The site on this DUF1868 domain-containing protein from Herpotrichiellaceae posed a problem of mixed chemistry. Aromatic rings, leucines and prolines lay among acidic side chains and exposed backbone, so a binder had to cover nonpolar surface without stranding polar groups away from water. The binder was a 126-residue nanobody. All structures and binding effects were predicted by computation, and none was measured experimentally.

Target sequence: MANSSGPTPRQDSPHTDYPVSIGRKFDPDGNVLPFPGNTIICHLSPDHALFRAMLGLYDALGHHKLASLYTLLPPESWHMTVFEGVTDQTREPHVWPADLPLDAPLSRCTDLFKKKLENFGIEGEPPFQMTIVGYDPLIDGIALRAVPATSADETRLRGLRHRLSEVLQLHHPAHDRYSFHISLAYILRRLENQQHQELSDFLEEYRPKLPPHFEMGIPEFCTFEDMFAFNRQFFLGLAPEKT

Starting nanobody: QVQLVESGGGLVQAGGSLRLSCAASGRTDGLKVMGWYRQAPGKQRELVAAILSYDITKYGDFVKGRFTISRGNAKNTVYLQMNSLSVEDTAVYYCAASSKWINPRKLSNPGRYDYWGQGTQVTVSS

Predicted starting complex, target first:
């Protein structure tokens, strides 16, 4: 859910102790694994109230009695994904650029995306206004769920996603239903019913300390080698004036 | 390459205070964690305090509010303010740092730290 193309809440094997990201993004002990790719995201600004509230949640999650069941992400990695790129490990037509061979090196995909985005312009100016509506289901990770704050923000953000899908020739299966989120942790073990209830109760108790709204700045094209850092290559440009 | 240099150790009476300093030099812009460990004779090296980005901190259980880790203005310097010292605090105190982010639950694992100082002796007399 946290890094997927969005649609599948619980598509795991029912007979494994491990959520889908374990063995791919993290090992069972919570050590980060190589997971290279590219993406278009907005990092959270440390100067904003949401970031400060998330530091409080982060500290509380670090001390929670169930903390061994999840692995926290560095605050520097906190972001909202605007449009997922590709990952080196997943080479299928619906998650790979339609105009690039499935066996092309990741670096060639990244270079292609850089070239295509060189003259890309965001219509209208950031920020995009977002509303925190709760948390994602506790399956793959611990994440805030966000929606565009107004129908105008939704139209702008979904329009941006459509234009990115077209320019990059990357057509995710659940593109129109993509759920925006900000990940704090990945879950290392499937939660038993009581563990799930305890962690859910804790998160809901914390929720009033989260500001209900935040702003999303200029989207960034990033590369990553793992889930700890998203290396900005550039900010997307603004569309030129029509005059 | 990072070098860590501790200072501020010495002899102090029980109930007293000391302030340790650790200065990092070299390629310090990549450091993600800095902290303090100590080792008393016959004991294993143990976490005293660590500081991450955004001043997220962790202390060893034995600290009990007596010590405070802080970052200097230059951010490549960390301090350990030690108050209410007792004989059990006598040890060599080491500065440690990592160029990789360390999950707060793993900050007590000395194997996670890439760089170590030479240590400074703290001796608390009764």
């Amino acid at each position: 859910m946290a890094n997927s193309s969005g649609p599948t809440p619980r598509q795991d094997s029912p007979h494994t102790d491990y959520p889908v990201s374990i063995g791919r993004k993290f090992d069972p002990d919570g050590n980060v694994l190589p997971f290279p790719g590219n993406t278009i995201i907005c990092h959270l600004s440390p100067d904003h109230a949401l970031f400060r509230a998330m530091l409080g949640l982060y500290d509380a999650l670090g001390h929670h009695k169930l903390a061994s069941l999840y692995t926290l992400l560095p605050p520097e990695s906190w972001h909202m994904t605007v449009f997922e790129g590709v990952t080196d490990q997943t080479r299928e037509p619906h998650v790979w650029p339609a105009d690039l061979p499935l066996d092309a090196p990741l670096s060639r995909c990244t270079d292609l995306f850089k070239k295509k985005l060189e003259n890309f312009g965001i219509e209208g100016e950031p920020p995009f206004q977002m509303t925190i509506v709760g948390y994602d289901p506790l399956i793959d990770g611990i994440a805030l769920r966000a929606v565009p704050a107004t129908s105008a923000d939704e139209t702008r953000l979904r329009g941006l996603r459509h234009r990115l899908s077209e320019v990059l020739q990357l057509h995710h299966p659940a593109h129109d239903r993509y759920s925006f989120h900000i990940s704090l942790a990945y879950i290392l073990r499937r939660l038993e019913n009581q563990q799930h209830q305890e962690l859910s109760d804790f998160l809901e108790e914390y929720r009033p300390k989260l500001p209900p709204h935040f702003e999303m700045g200029i989207p960034e094209f990033c590369t990553f080698e793992d889930m700890f850092a998203f290396n900005r290559q550039f900010f997307l440009g603004l569309a030129p004036e029509k005059t | 390459q990072v070098q860590l240099v501790e200072s501020g150790g010495g002899l102090v009476q029980a109930g007293g205070s000391l302030r340790l300093s650790c200065a990092a030099s070299g390629r310090t812009d990549g450091l993600k964690v800095m902290g303090w460990y100590r080792q008393a004779p016959g004991k294993q090296r143990e976490l005293v305090a660590a500081i991450l980005s955004y001043d997220i901190t962790k202390y060893g259980d034995f600290v009990k509010g007596r010590f405070t880790i802080s970052r200097g203005n230059a951010k490549n310097t960390v301090y350990l303010q030690m108050n209410s010292l007792s004989v059990e605090d006598t040890a060599v105190y080491y500065c440690a740092a990592s160029s990789k982010w360390i999950n707060p639950r793993k900050l007590s694992n000395p194997g996670r730290y890439d760089y170590w100082g030479q240590g400074t002796q703290v001796t608390v007399s009764s």

Numbering ran sequentially along each chain, without an antibody scheme. Initially, the binder's CDR2 loop lay against helical target residues including F51, L55, Y58 and E76, while CDR3 covered the strand at T71 and L72 and its surroundings. Each step mutated the working design, the best variant up to that point.

## Step 1: N103Y

The CDR3 mutation N103Y was predicted to impair binding severely. Binder N103 had hydrogen-bonded to target T71, but the tyrosine variant could not be placed reliably, leaving its contacts unknown. The ring may have been too bulky beside the strand. The starting sequence remained the working design.

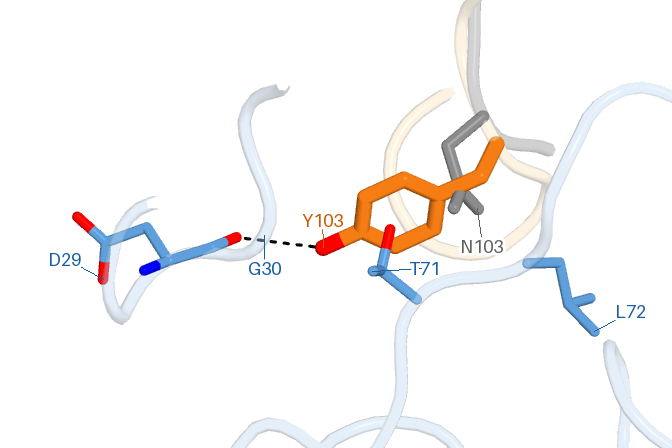
Binder N103Y, with the old side chain gray and the new one orange, beside target D29, G30, T71 and L72 in blue. These views use one predicted model apiece and draw its polar contacts as dashes; the description keeps to bonds found in a majority of the models.

## Step 2: W101Y

W101Y, also in CDR3, was predicted to strengthen binding. Tyrosine preserved the tryptophan's packing against target L72, L73, P74 and F228, and added hydrogen bonds to target Y58 and the L72 backbone. A hydroxyl-bearing ring plausibly suited a nonpolar patch with polar groups within reach.

Nearby, binder N103 gained a hydrogen bond to the target L72 backbone, and binder P104 met target Y58. Binder R105 left target A67 and bonded to the target D29 backbone. W101Y was carried forward.

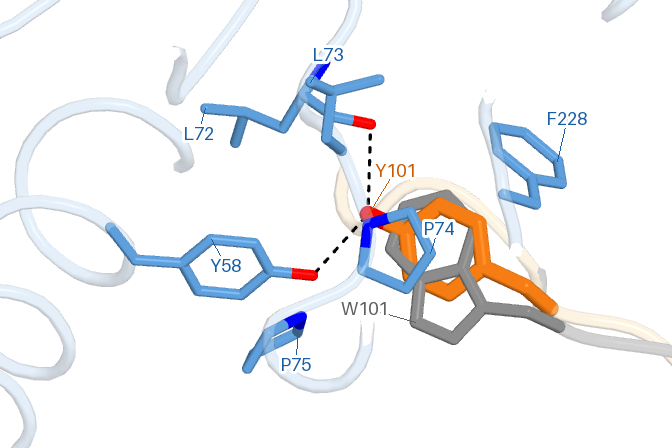
Binder W101Y among target Y58, L72, L73, P74, P75 and F228.

## Step 3: Y101F/N103D

With Y101F/N103D, predicted binding was greatly reduced. Lacking the hydroxyl, binder F101 lost both hydrogen bonds, though it still rested on target Y58, L73, P74 and F228. Binder D103 held target T71 but released the L72 backbone, and binder R105 left target S68. Both mutations removed a hydrogen-bond donor, so either could have been responsible. Neither was kept.

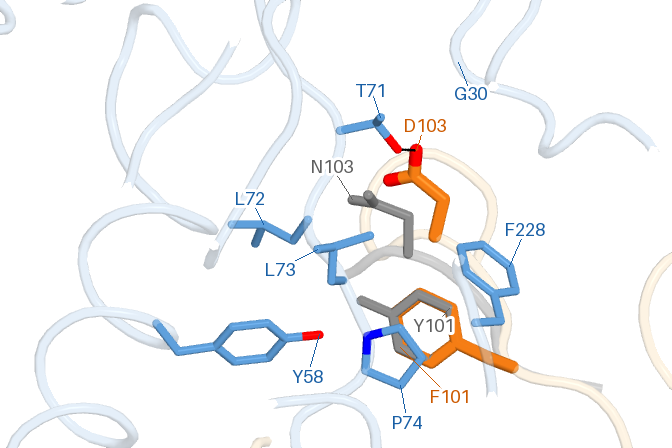
Binder Y101F/N103D with target Y58, T71, L72, L73, P74 and F228.

## Step 4: T57Y/Y101I

T57Y/Y101I, spanning CDR2 and CDR3, was computed to be highly unfavorable. Binder I101 retained only target P74 and F228, with no hydrogen bonds. Binder position 57 stayed marginal, grazing target D59 before and both D59 and H63 afterward. Binder K106 lost a hydrogen bond to target N31, while binder R105 regained target A67. Losing the tyrosine at 101 seemed the likelier cause, although it was not isolated. The pair was dropped.

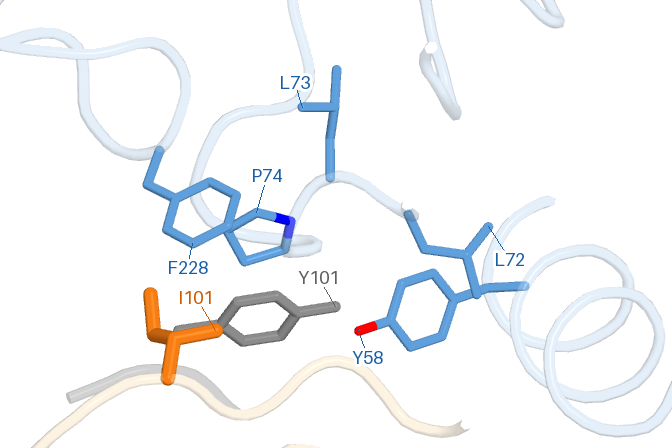
Binder Y101I beside target Y58, L72, L73, P74 and F228.

## Step 5: K58F/R105I

K58F/R105I was predicted to improve binding. In CDR2, binder K58 had lacked a stable partner, whereas F58 lay against target G62 and H63. Glycine leaves a helix surface open, which can suit a flat ring. In CDR3, binder I105 gave up arginine's bond to the target D29 backbone but touched target A67 as well as S68.

Binder L52 also reached target Y58, and binder K106 lost its bond to target N31. Added nonpolar packing probably outweighed the lost bonds, though the credit could not be divided. Both mutations entered the working design.

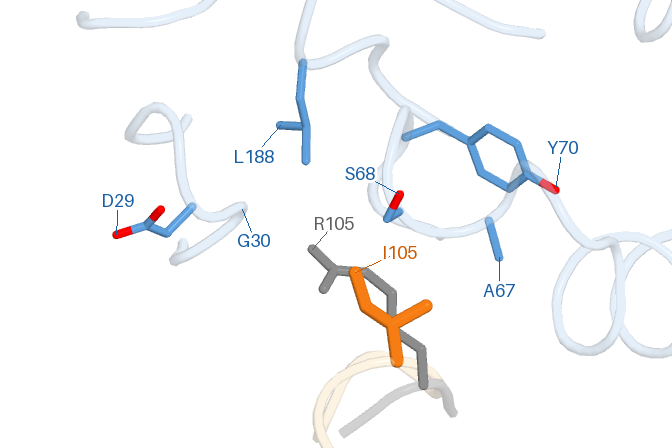
Binder R105I near target D29, G30, A67, S68, Y70 and L188.

## Step 6: Y54F

Predicted binding was essentially unchanged by Y54F in CDR2. Like tyrosine, binder F54 nestled against target F51, L55 and P75, and it also touched target P46 and E76. The hydroxyl appeared dispensable on this largely hydrophobic patch. The working design kept Y54.

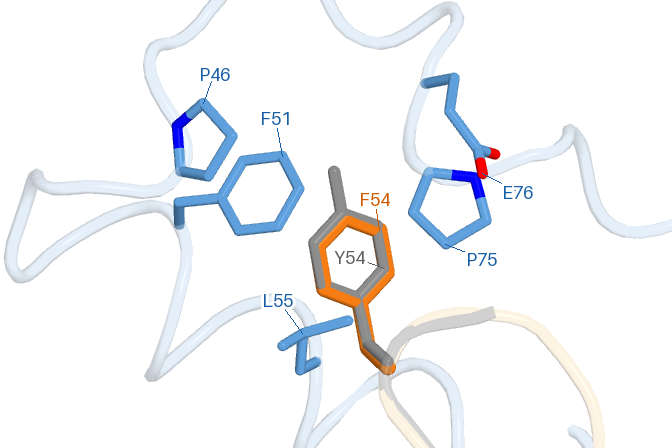
Binder Y54F with target P46, F51, L55, P75 and E76.

## Step 7: F58Q/P104I

F58Q/P104I was predicted to weaken binding sharply. Binder Q58 exchanged ring packing on target G62 and H63 for a hydrogen bond to H63. In CDR3, binder I104 kept proline's contacts with target Y58 and G62 but lost L72. Binder L52, I56 and Y101 also lost packing against target Y58, D59 and L72, respectively. Removing the aromatic ring, the proline's rigidity or both may have unsettled the loops. The variant was set aside.

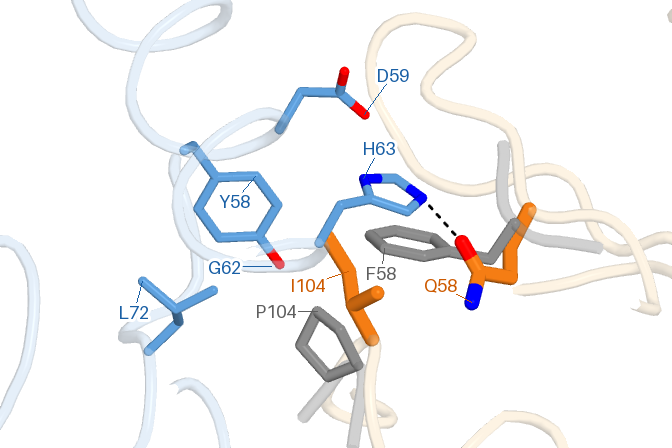
Binder F58Q/P104I beside target Y58, D59, G62, H63 and L72.

## Step 8: I56K/I105L

The combination I56K/I105L was computed to be strongly unfavorable. In CDR2, binder K56 still lay against target Y58 and D59 but formed no salt bridge, so it may have paid to shed water without compensation. Binder L105 kept target S68 and lost A67. Elsewhere, binder Y54 gained target P46 and binder L52 left target Y58. The two effects were not separated, and neither mutation was retained.

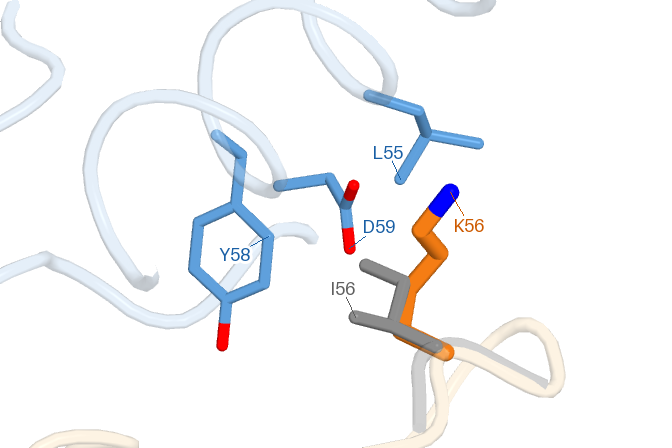
Binder I56K next to target L55, Y58 and D59.

## Step 9: F58Y/I105F

After F58Y/I105F, predicted binding was much reduced. The binder's new tyrosine covered target G62 and H63 as phenylalanine had, and binder F105 extended beyond target A67 and S68 to T71 and L188. However, binder L52 and I56 lost target Y58 and D59, respectively. The local contacts did not explain the drop, although extra bulk might have displaced CDR2. The working design stayed as it was.

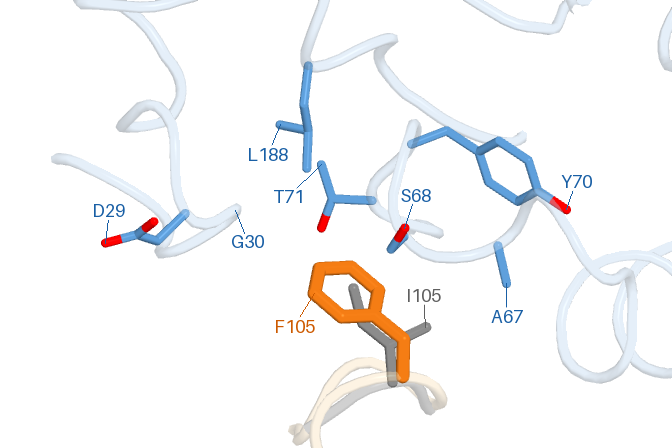
Binder I105F among target A67, S68, Y70, T71 and L188.

## Step 10: Y101D/P104N

Y101D/P104N in CDR3 was predicted to impair binding greatly. Binder D101 lost the tyrosine's hydrogen bonds, kept packing only on target P74 and F228, and brought a negative charge close to target E76. Binder N104 touched target L72 and bonded to its backbone, but left target Y58 and G62.

Binder L52, I56 and I105 lost packing too, while binder N103 gained target F228 and a bond to the G30 backbone. Charge repulsion and poorer nonpolar coverage probably both contributed. The pair was discarded.

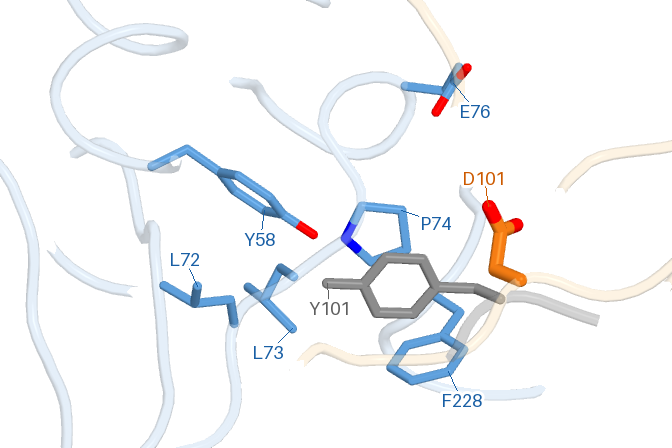
Binder Y101D with target Y58, L72, L73, P74, E76 and F228.

## Step 11: R112N

R112N in CDR3 was computed to be about neutral. Binder R112 had hydrogen-bonded to N31 in a target loop, and the shorter asparagine found no lasting partner. Either that bond was worth little, or a new one from binder N103 to the target G30 backbone offset it. R112 stayed.

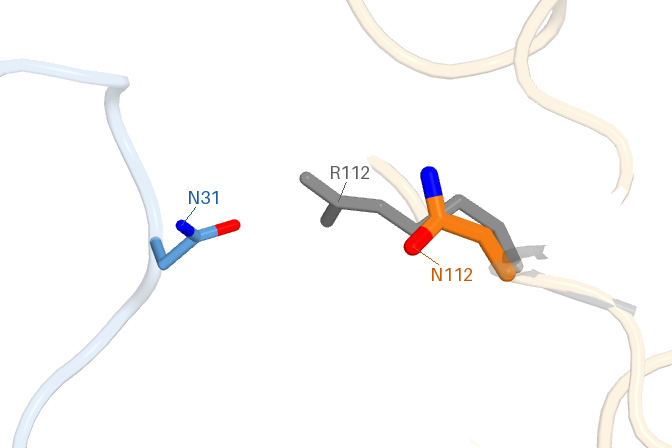
Binder R112N near target N31.

## Step 12: N103P

Predicted binding was improved by N103P. Binder N103 had touched target T71 and bonded to the L72 backbone, whereas proline rested on target F228. Binder I105 shifted from target A67 to T71. Proline is compact and restricts the backbone, so it may have steadied CDR3 without the bulk of tyrosine or the charge of aspartate. N103P joined the working design.

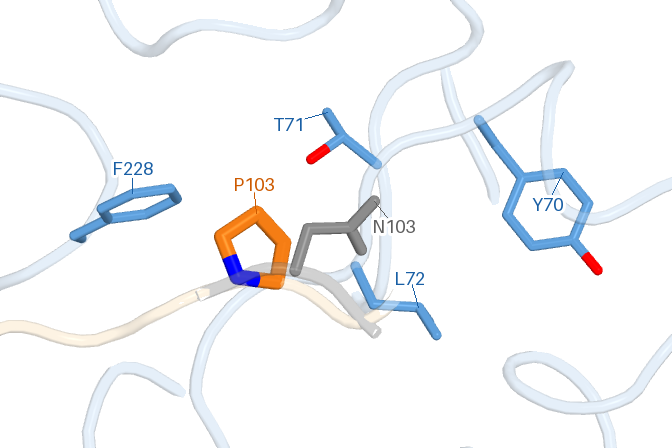
Binder N103P beside target Y70, T71, L72 and F228.

## Step 13: Y54V/I56R

Y54V/I56R in CDR2 was predicted to weaken binding. Binder V54 touched target P75 and E76 but no longer reached P46, F51 or L55. Binder R56 kept target Y58, added L55 and formed a salt bridge with D59.

Binder T57 lost its backbone bond to target H63, binder P103 left target F228, and binder I105 moved from target T71 back to A67. The salt bridge apparently could not repay these losses, though neither mutation was tested alone. Both were rejected.

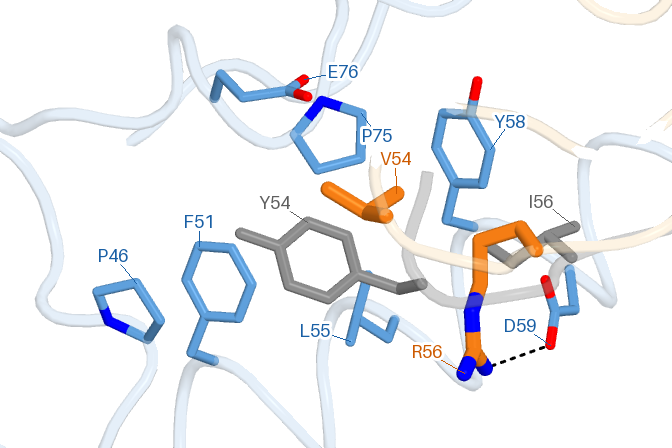
Binder Y54V/I56R with target P46, F51, L55, Y58, D59, P75 and E76.

## Step 14: F58H

F58H left predicted binding about the same. Binder H58 preserved the packing on target G62 and H63 and added a hydrogen bond to H63. This suggested that a flat ring mattered more here than an extra polar contact. The working design retained F58.

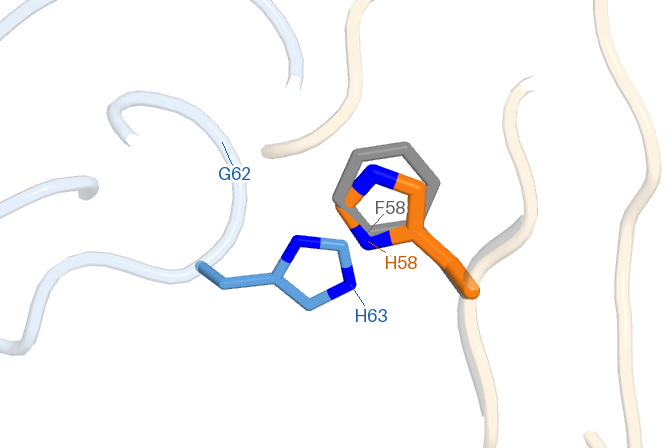
Binder F58H beside target G62 and H63.

## Step 15: F58N

F58N was computed to be unfavorable. Binder N58 only brushed target G62 and H63, while binder L52 and P103 lost target Y58 and F228, respectively. The small amide probably could not cover the helix as phenylalanine or histidine had. It was not adopted.

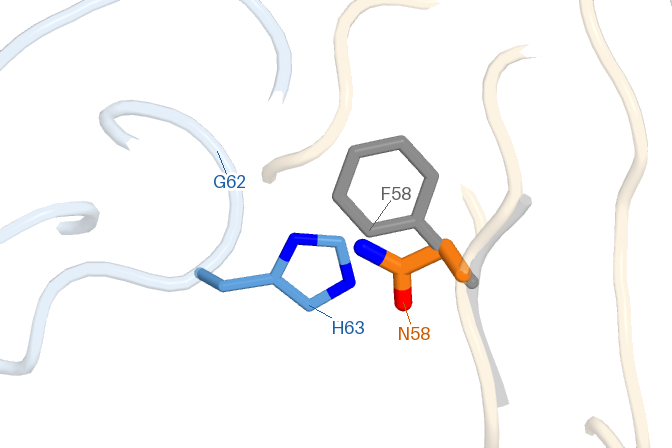
Binder F58N beside target G62 and H63.

## Final design and site preferences

The best design came from step 12 and carried K58F/W101Y/N103P/R105I. Its predicted binding was greatly improved over the start, and its interface was modelled with confidence.

Final sequence: QVQLVESGGGLVQAGGSLRLSCAASGRTDGLKVMGWYRQAPGKQRELVAAILSYDITFYGDFVKGRFTISRGNAKNTVYLQMNSLSVEDTAVYYCAASSKYIPPIKLSNPGRYDYWGQGTQVTVSS

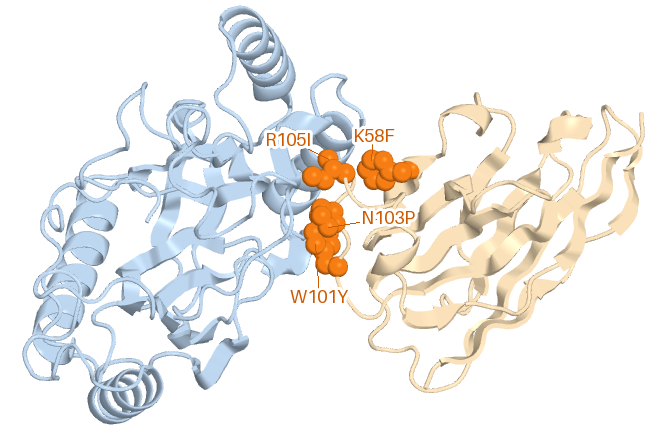
The final complex, with the target pale blue, the binder pale orange and the side chains of K58F/W101Y/N103P/R105I as orange spheres.

In the binder's CDR3, the predictions favored tyrosine at 101, which packed against target L72, L73, P74 and F228 while bonding to Y58 and the L72 backbone. They also favored proline at binder 103, against target F228. Binder P104 and I105 completed this surface, although their support came only from paired mutations.

In CDR2, the predictions favored a ring at binder 54 (tyrosine or phenylalanine) over target F51, L55 and P75, and another at binder 58 (phenylalanine or histidine) over target G62 and H63. Aliphatic binder L52 and I56 covered target Y58. Binder S53 bonded to target E76 but was never varied, and binder R112 appeared replaceable.

The predictions argued against a bulky ring at binder 103 and a small amide at binder 58. With less certainty, because the changes came in pairs, they also disfavored negative charge at binder 101 or 103, positive charge at 56, phenylalanine at 105, and loss of the hydroxyl at 101 or the ring at 54 or 104. New polar contacts were generally not favored when they came at the cost of existing packing.